Scientist: The target is a DUF2007 domain-containing protein from Bacteroidota: MENENWVKVFSSNQEYLVEITKSILQDEDIDAVIINKKDSAYLFGECELYVEKENALVALNLISKIESE

The starting nanobody, numbered sequentially along its chain, is: QVQLVESGGGLVQAGGSLRLACIASGRTSSIIVMAWFRQAPGKEREFVAAILSKSGSTYYGESVKGRFTISRDNAKNTVYLQMNRLKPEDTAVYFCAANTLDDDSDSDSGFFQFWGQGTQVTVSS

Colleague: All the structures and outcomes we discuss are model predictions, not experimental measurements.

Scientist: In the binder's CDR1, I32 rests against the target's I24. What does I32W do?

Colleague: The calculation disfavors it, so the starting design remains the reference, our best so far. The variant has no reliable pose. Tryptophan may be too bulky for this spot on the target's helix.

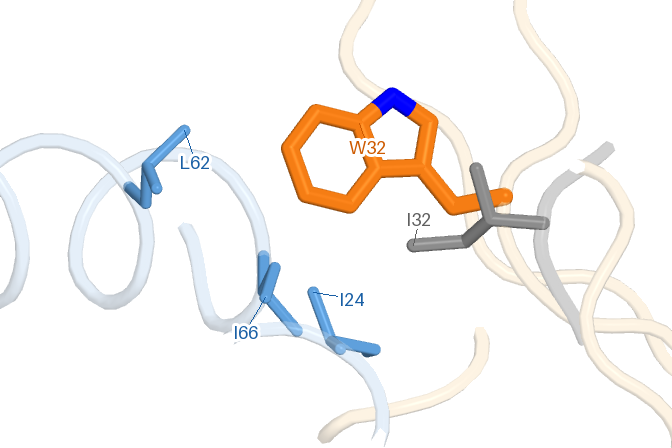
Binder mutation I32W near target I24, L62 and I66, with the old side chain gray, the new one orange and target residues blue. In every panel, a dashed line is a polar contact in that particular model; the discussion ignores those that don't recur across predictions.

Scientist: What about I32R, K54G and S105R together? Besides the I32 contact, K54 in CDR2 lies against target D27, hydrogen-bonds to its backbone and forms a salt bridge with E28. S105 in CDR3 grazes target S68.

Colleague: The predicted effect is negative, and the binder's placement becomes uncertain. Putting a charge beside hydrophobic I24 or removing the lysine could each hurt, but the mutations can't be separated.

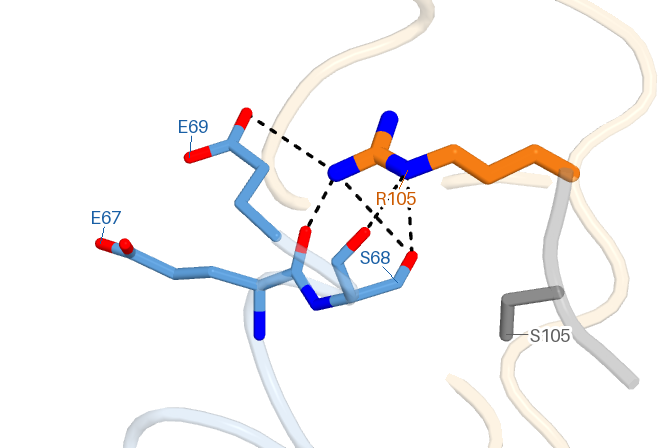
Binder mutation S105R with target E67, S68 and E69.

Scientist: L52 in CDR2 sits against target S23. How does L52F fare?

Colleague: It is predicted to bind much more weakly, and no convincing pose emerges. A rigid aromatic ring probably fits less well against the helix than leucine's branched side chain.

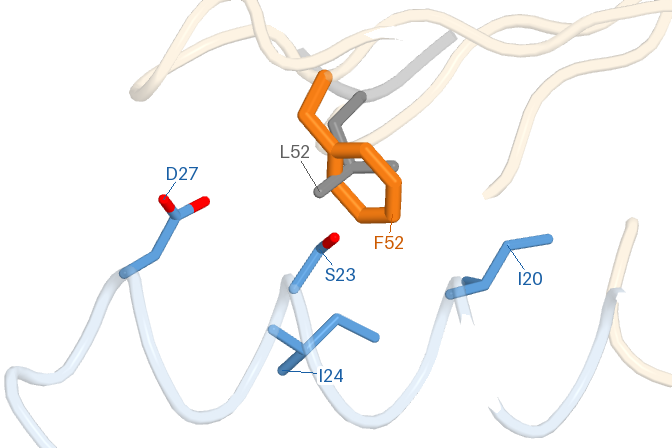
Binder mutation L52F with target I20, S23, I24 and D27.

Scientist: F111 in CDR3 nestles among target L17, I20 and I66. And F111Y?

Colleague: This one is favored by the calculation and becomes the reference. Tyrosine keeps those contacts, reaches target F10 and hydrogen-bonds to T21, although binder V33 loses touch with I24. The likely advantage is that the ring still fills a hydrophobic site while the added hydroxyl finds a polar partner.

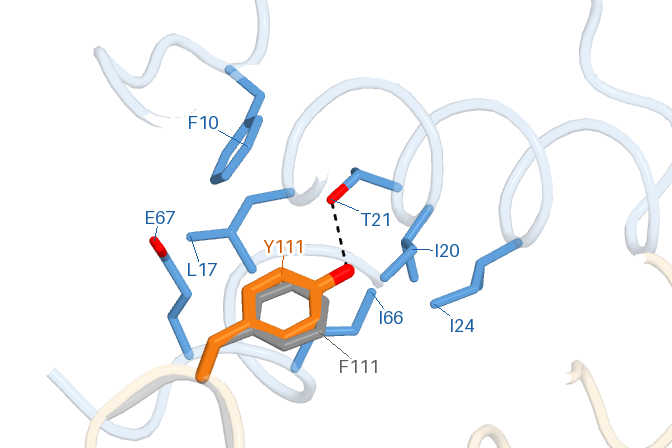
Binder mutation F111Y with target F10, L17, I20, T21, I24, I66 and E67.

Scientist: A50 in CDR2 touches target I20. What happens with A50P?

Colleague: The prediction is essentially unchanged, so alanine stays. Proline also touches I20, and binder F47 and F112 join it there. Binder Y59 gives up its contacts with target S23 for a hydrogen bond to the backbone of Y16. The gains and losses seem to cancel.

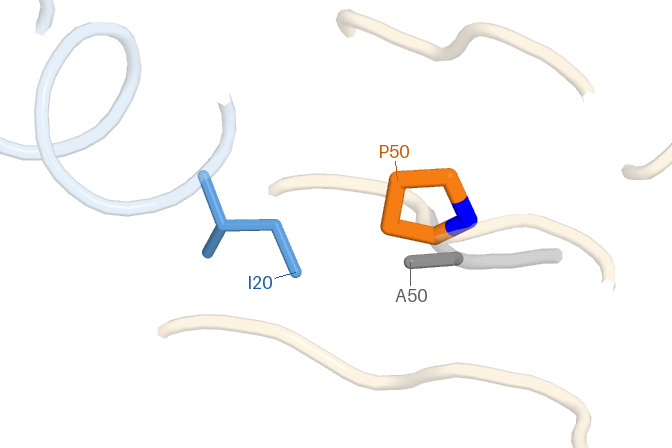
Binder mutation A50P with target I20.

Scientist: D108 in CDR3 has no lasting contact with the target. Does D108Q matter?

Colleague: Its predicted effect is neutral, and the reference stands. Glutamine finds no steady partner either, and binder L101 loses its contact with target L62. Removing this charge alone appears to offer little.

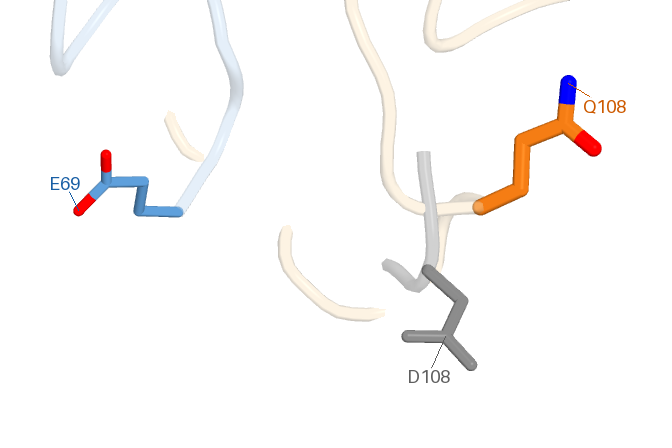
Binder mutation D108Q with target E69.

Scientist: Suppose D108Q comes with S109A and F112D, also in CDR3. S109 brushes target S68, and F112 only skims Y16, L17 and I20.

Colleague: That variant is strongly disfavored, with no dependable pose. Since D108Q alone was neutral, suspicion falls on the other mutations or the combination. An aspartate beside that largely hydrophobic surface could be costly.

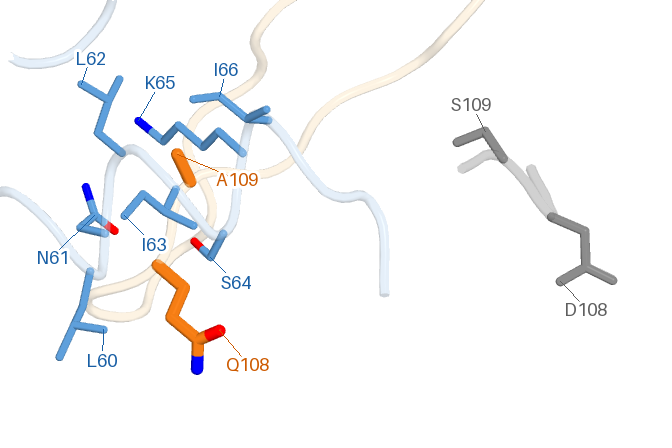
Binder mutations D108Q and S109A laid onto the earlier design's pose, with target L60 through I66.

Scientist: In the current reference, binder K54 lies along target D27 and hydrogen-bonds to its backbone. What about K54L?

Colleague: Weaker binding is predicted, so we keep lysine. Leucine still touches D27, and binder L101 gains contact with target I66, but the hydrogen bond is gone. This acidic edge probably prefers a positively charged hydrogen-bond donor.

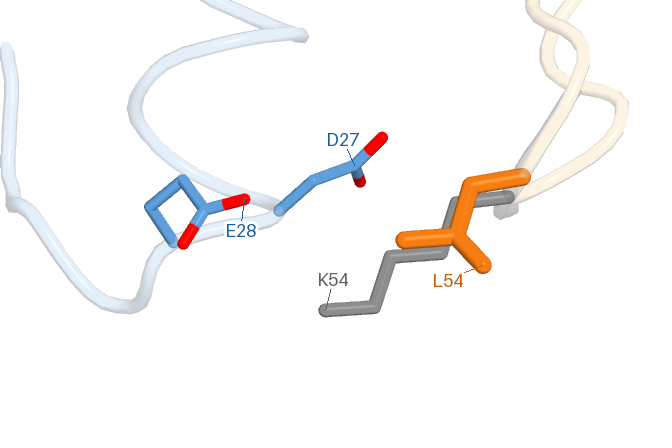
Binder mutation K54L with target D27 and E28.

Scientist: S107 in CDR3 lightly touches target S68 and E69. What comes of S107A?

Colleague: The calculation is indifferent, and the reference holds. Alanine makes the same glancing contacts, suggesting that the serine hydroxyl contributes little.

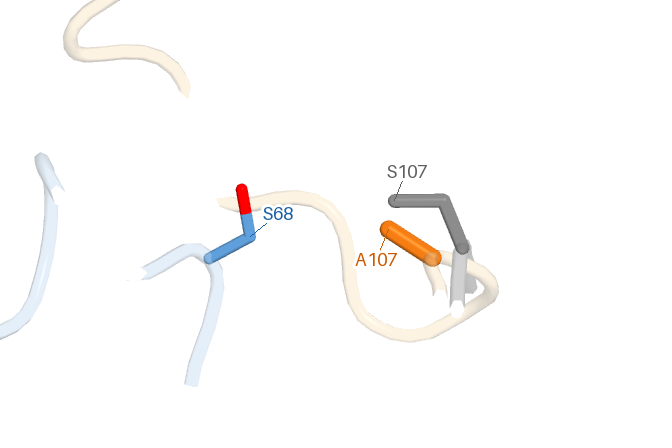
Binder mutation S107A with target S68.

Scientist: Binder F112 makes only light contact with target Y16, L17 and I20. How does F112V do alone?

Colleague: The predicted effect is strongly negative, and the pose can't be assigned with confidence. Such slight contacts don't explain this. Phenylalanine may support the shape of CDR3, which would also fit the result for the variant containing F112D.

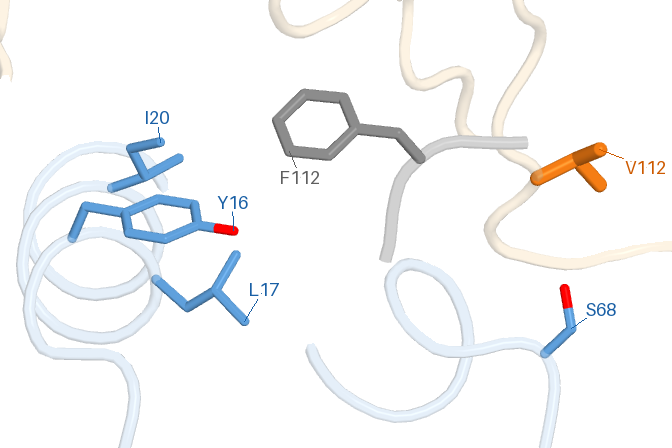
Binder mutation F112V laid onto the earlier design's pose, with target Y16, L17, I20 and S68.

Scientist: Consider L52G, T100R and L101F. Binder L52 now contacts target S23 and I24. In CDR3, T100 grazes target K65, while L101 leans on L62 and K65.

Colleague: Together they are predicted to bind far more weakly, without a trustworthy pose. Glycine removes a packing side chain, arginine brings positive charge near K65, and phenylalanine adds bulk. Any of these could be responsible.

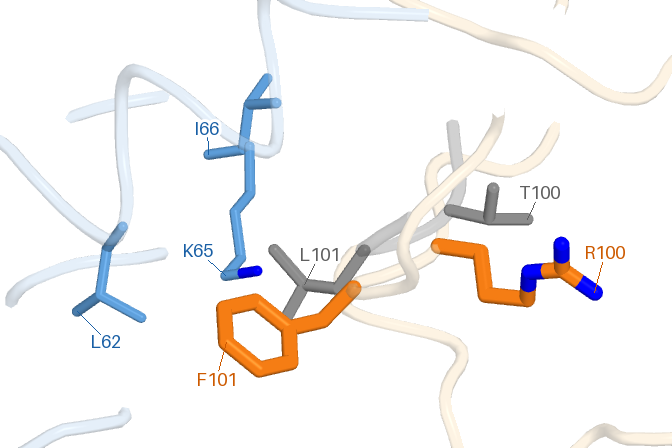
Binder mutations L101F and T100R with target L62, K65 and I66.

Scientist: And S55D, Y59R and S107P? In CDR2, S55 hydrogen-bonds to target D27, and Y59 covers E19, I20 and S23, with a hydrogen bond to S23. Binder S107 has its faint contacts with S68 and E69.

Colleague: The calculation disfavors the set. D55 puts a negative charge close to D27, and R59 keeps the hydrogen bond but loses the packing. P107 remains peripheral. Repulsion and lost packing are both plausible causes, though neither is isolated.

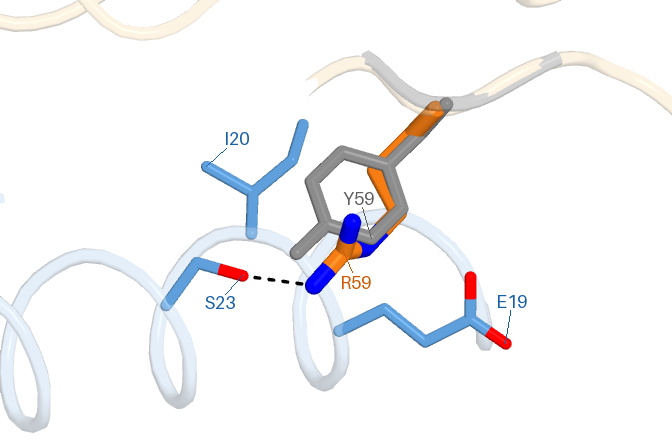
Binder mutation Y59R with target E19, I20 and S23.

Scientist: What if K54R, N99Q and Y111F are combined? Binder K54 holds target D27, N99 in CDR3 hydrogen-bonds to the backbone of I66, and Y111 fills the hydrophobic site while bonding to T21.

Colleague: The predicted effect is large and negative. R54 and Q99 keep their backbone hydrogen bonds, R54 pairs with target E28, and Q99 adds packing against I66. But F111 loses T21 and F10, while binder L52, S55 and Y59 lose contacts with I24, D27 and S23, respectively. Undoing F111Y probably contributes, though it may not explain the whole drop.

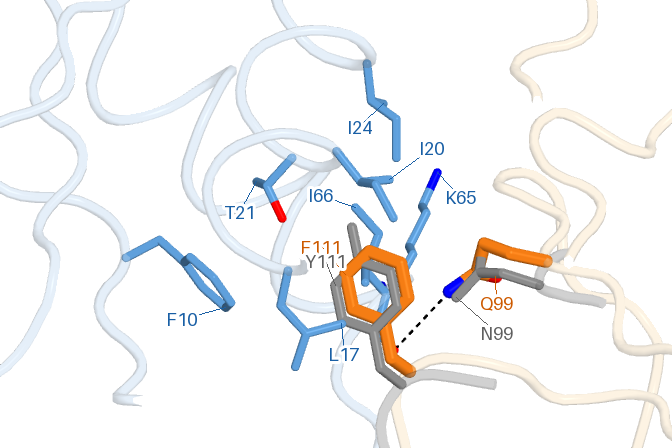
Binder mutations Y111F and N99Q with target F10, L17, I20, T21, I24, K65 and I66.

Scientist: V33 in CDR1 presses against target I20. What is predicted for V33S?

Colleague: Much weaker binding is predicted, with no well-defined pose. A small polar serine probably can't replace valine's nonpolar cover over I20, which lies at the center of the interface.

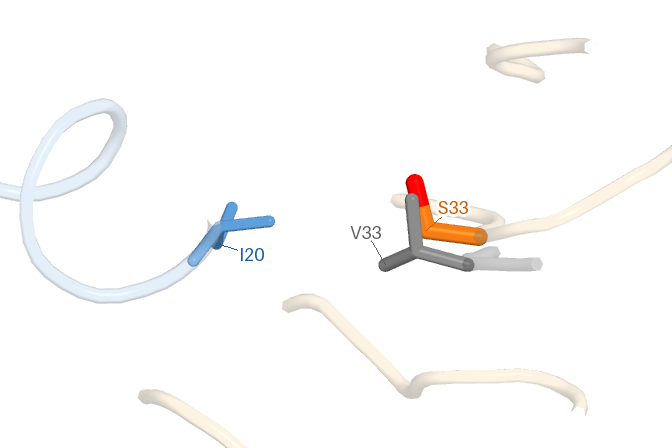
Binder mutation V33S with target I20.

Scientist: How about D102Q, S105P and D108H, all in CDR3? D102 just reaches target K65, and neither of the others has a steady contact in the reference.

Colleague: The predicted effect is positive, and we carry all three forward. Q102 lies against K65, makes a backbone-to-backbone hydrogen bond with it and also hydrogen-bonds to target S68. P105 brushes S68, and H108 meets E69. Shedding negative charge near the target's acidic tail and stiffening the loop may both help, but no single mutation can take the credit.

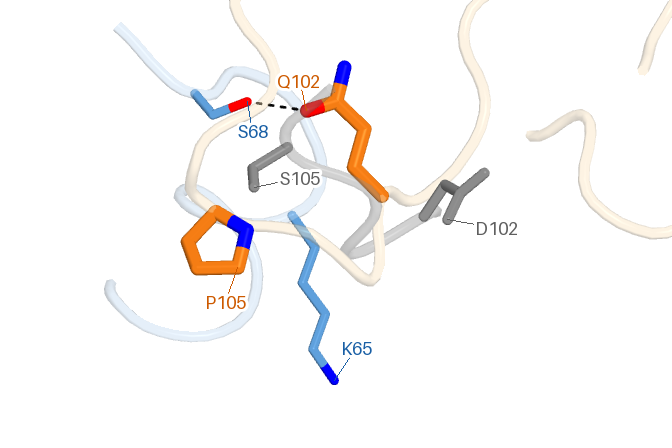
Binder mutations D102Q and S105P with target K65 and S68.

Scientist: G110 in CDR3 is in slight contact with target I66 and E67. What does G110I do?

Colleague: It is heavily disfavored by the calculation. Isoleucine does contact target E69, so the contacts alone don't explain the loss. The loop may need glycine's small size or backbone freedom here.

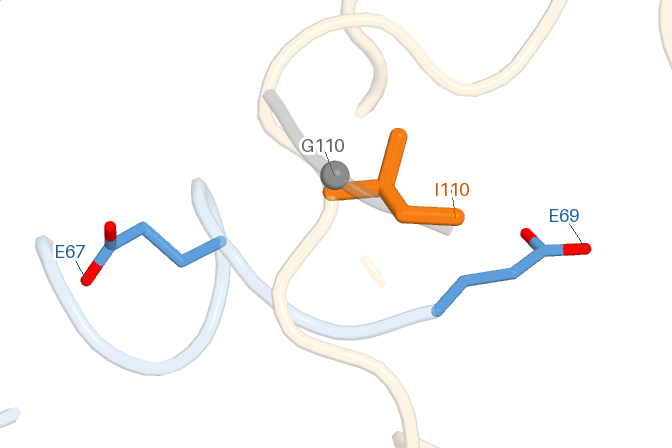
Binder mutation G110I with target E67 and E69.

Scientist: Binder Y59 now rests on target E19 and S23 and hydrogen-bonds to S23. And Y59I?

Colleague: This variant is predicted to bind more tightly and becomes the reference. Isoleucine gives up S23 and sits against E19 and I20. Nonpolar contact with I20 seems to be worth more than the hydrogen bond, consistent with the earlier Y59R variant, which kept only that bond.

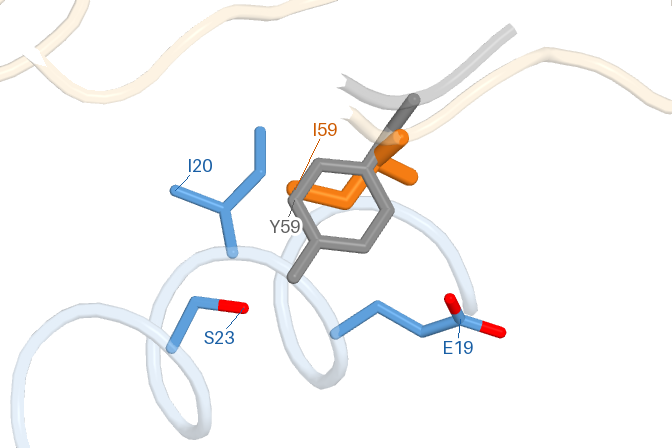
Binder mutation Y59I with target E19, I20 and S23.

Scientist: D106 in CDR3 skirts target S68 and E69. What about D106S?

Colleague: The calculation shows no real difference, so aspartate stays. Serine makes no persistent contact, and the position seems too peripheral for its charge to matter much.

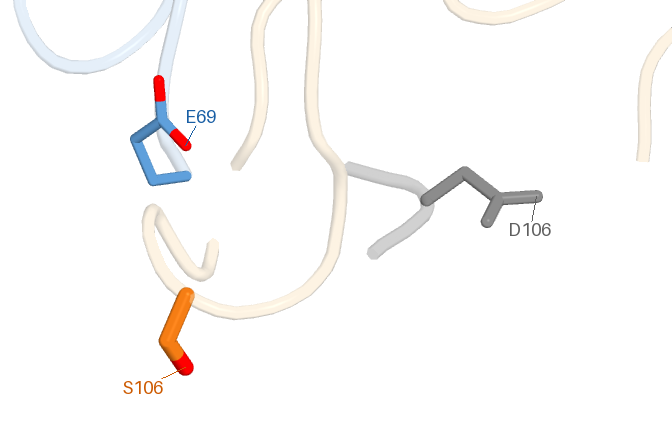
Binder mutation D106S, with the old binder laid onto the new pose, near target E69.

Scientist: Binder L101 lies against target L62 and K65. How does L101M compare?

Colleague: Predicted binding is about the same, and we keep leucine. Methionine touches the same residues, so either flexible nonpolar side chain appears adequate.

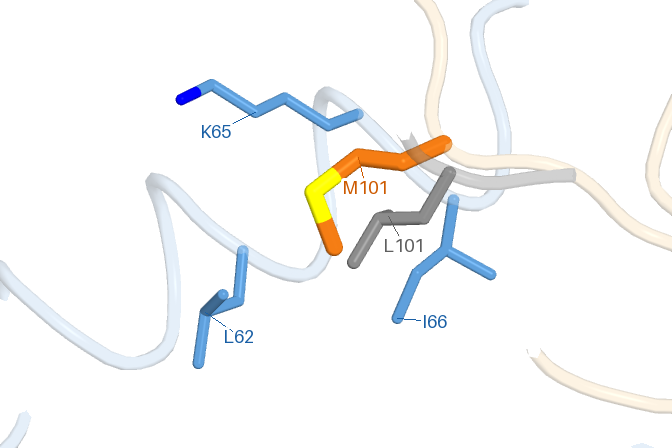
Binder mutation L101M with target L62, K65 and I66.

Scientist: Which design is best overall?

Colleague: The one carrying Y59I, D102Q, S105P, D108H and F111Y. The calculation favors it strongly over the start and gives it a confident interface, although the Q102 and H108 contacts seen earlier are not evident there.

Its sequence is: QVQLVESGGGLVQAGGSLRLACIASGRTSSIIVMAWFRQAPGKEREFVAAILSKSGSTIYGESVKGRFTISRDNAKNTVYLQMNRLKPEDTAVYFCAANTLQDDPDSHSGYFQFWGQGTQVTVSS

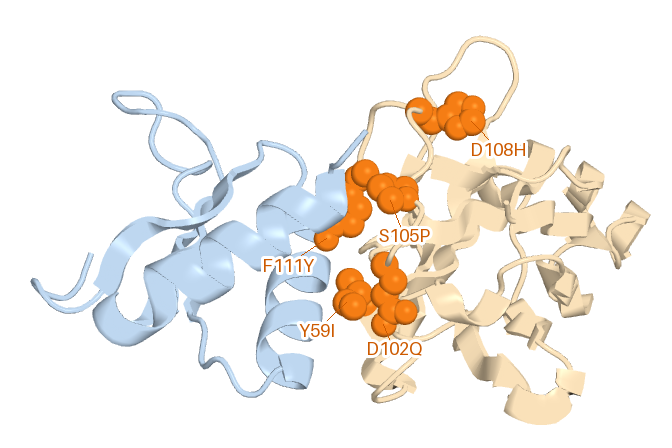
The final complex, with the target pale blue, the binder pale orange and side chains that differ from the start as orange spheres.

Scientist: So what does this target want from a binder?

Colleague: The predictions favor nonpolar cover over the helix bearing target I20 and I24, supplied by binder I32, V33, A50, L52 and I59, with framework F37 and F47 against target Y16. At binder position 111 they favor tyrosine, with its ring among target F10, L17, I20 and I66 and its hydroxyl on T21.

Around that core, they favor hydrogen-bond donors, binder K54 and S55, at the acidic edge formed by target D27 and E28. On the other helix, binder N99 and Q113 bond to the backbone of target I66, and leucine or methionine at binder 101 covers L62 and K65. Binder Q102, P105 and H108 are favored as a group, while positions 106 and 107 look tolerant.

The predictions argue against large aromatics at binder 32 and 52, serine at 33, leucine at 54 and, less certainly, negative charge facing target D27. They also favor keeping binder G110 and F112, which seem to matter more than their light contacts suggest.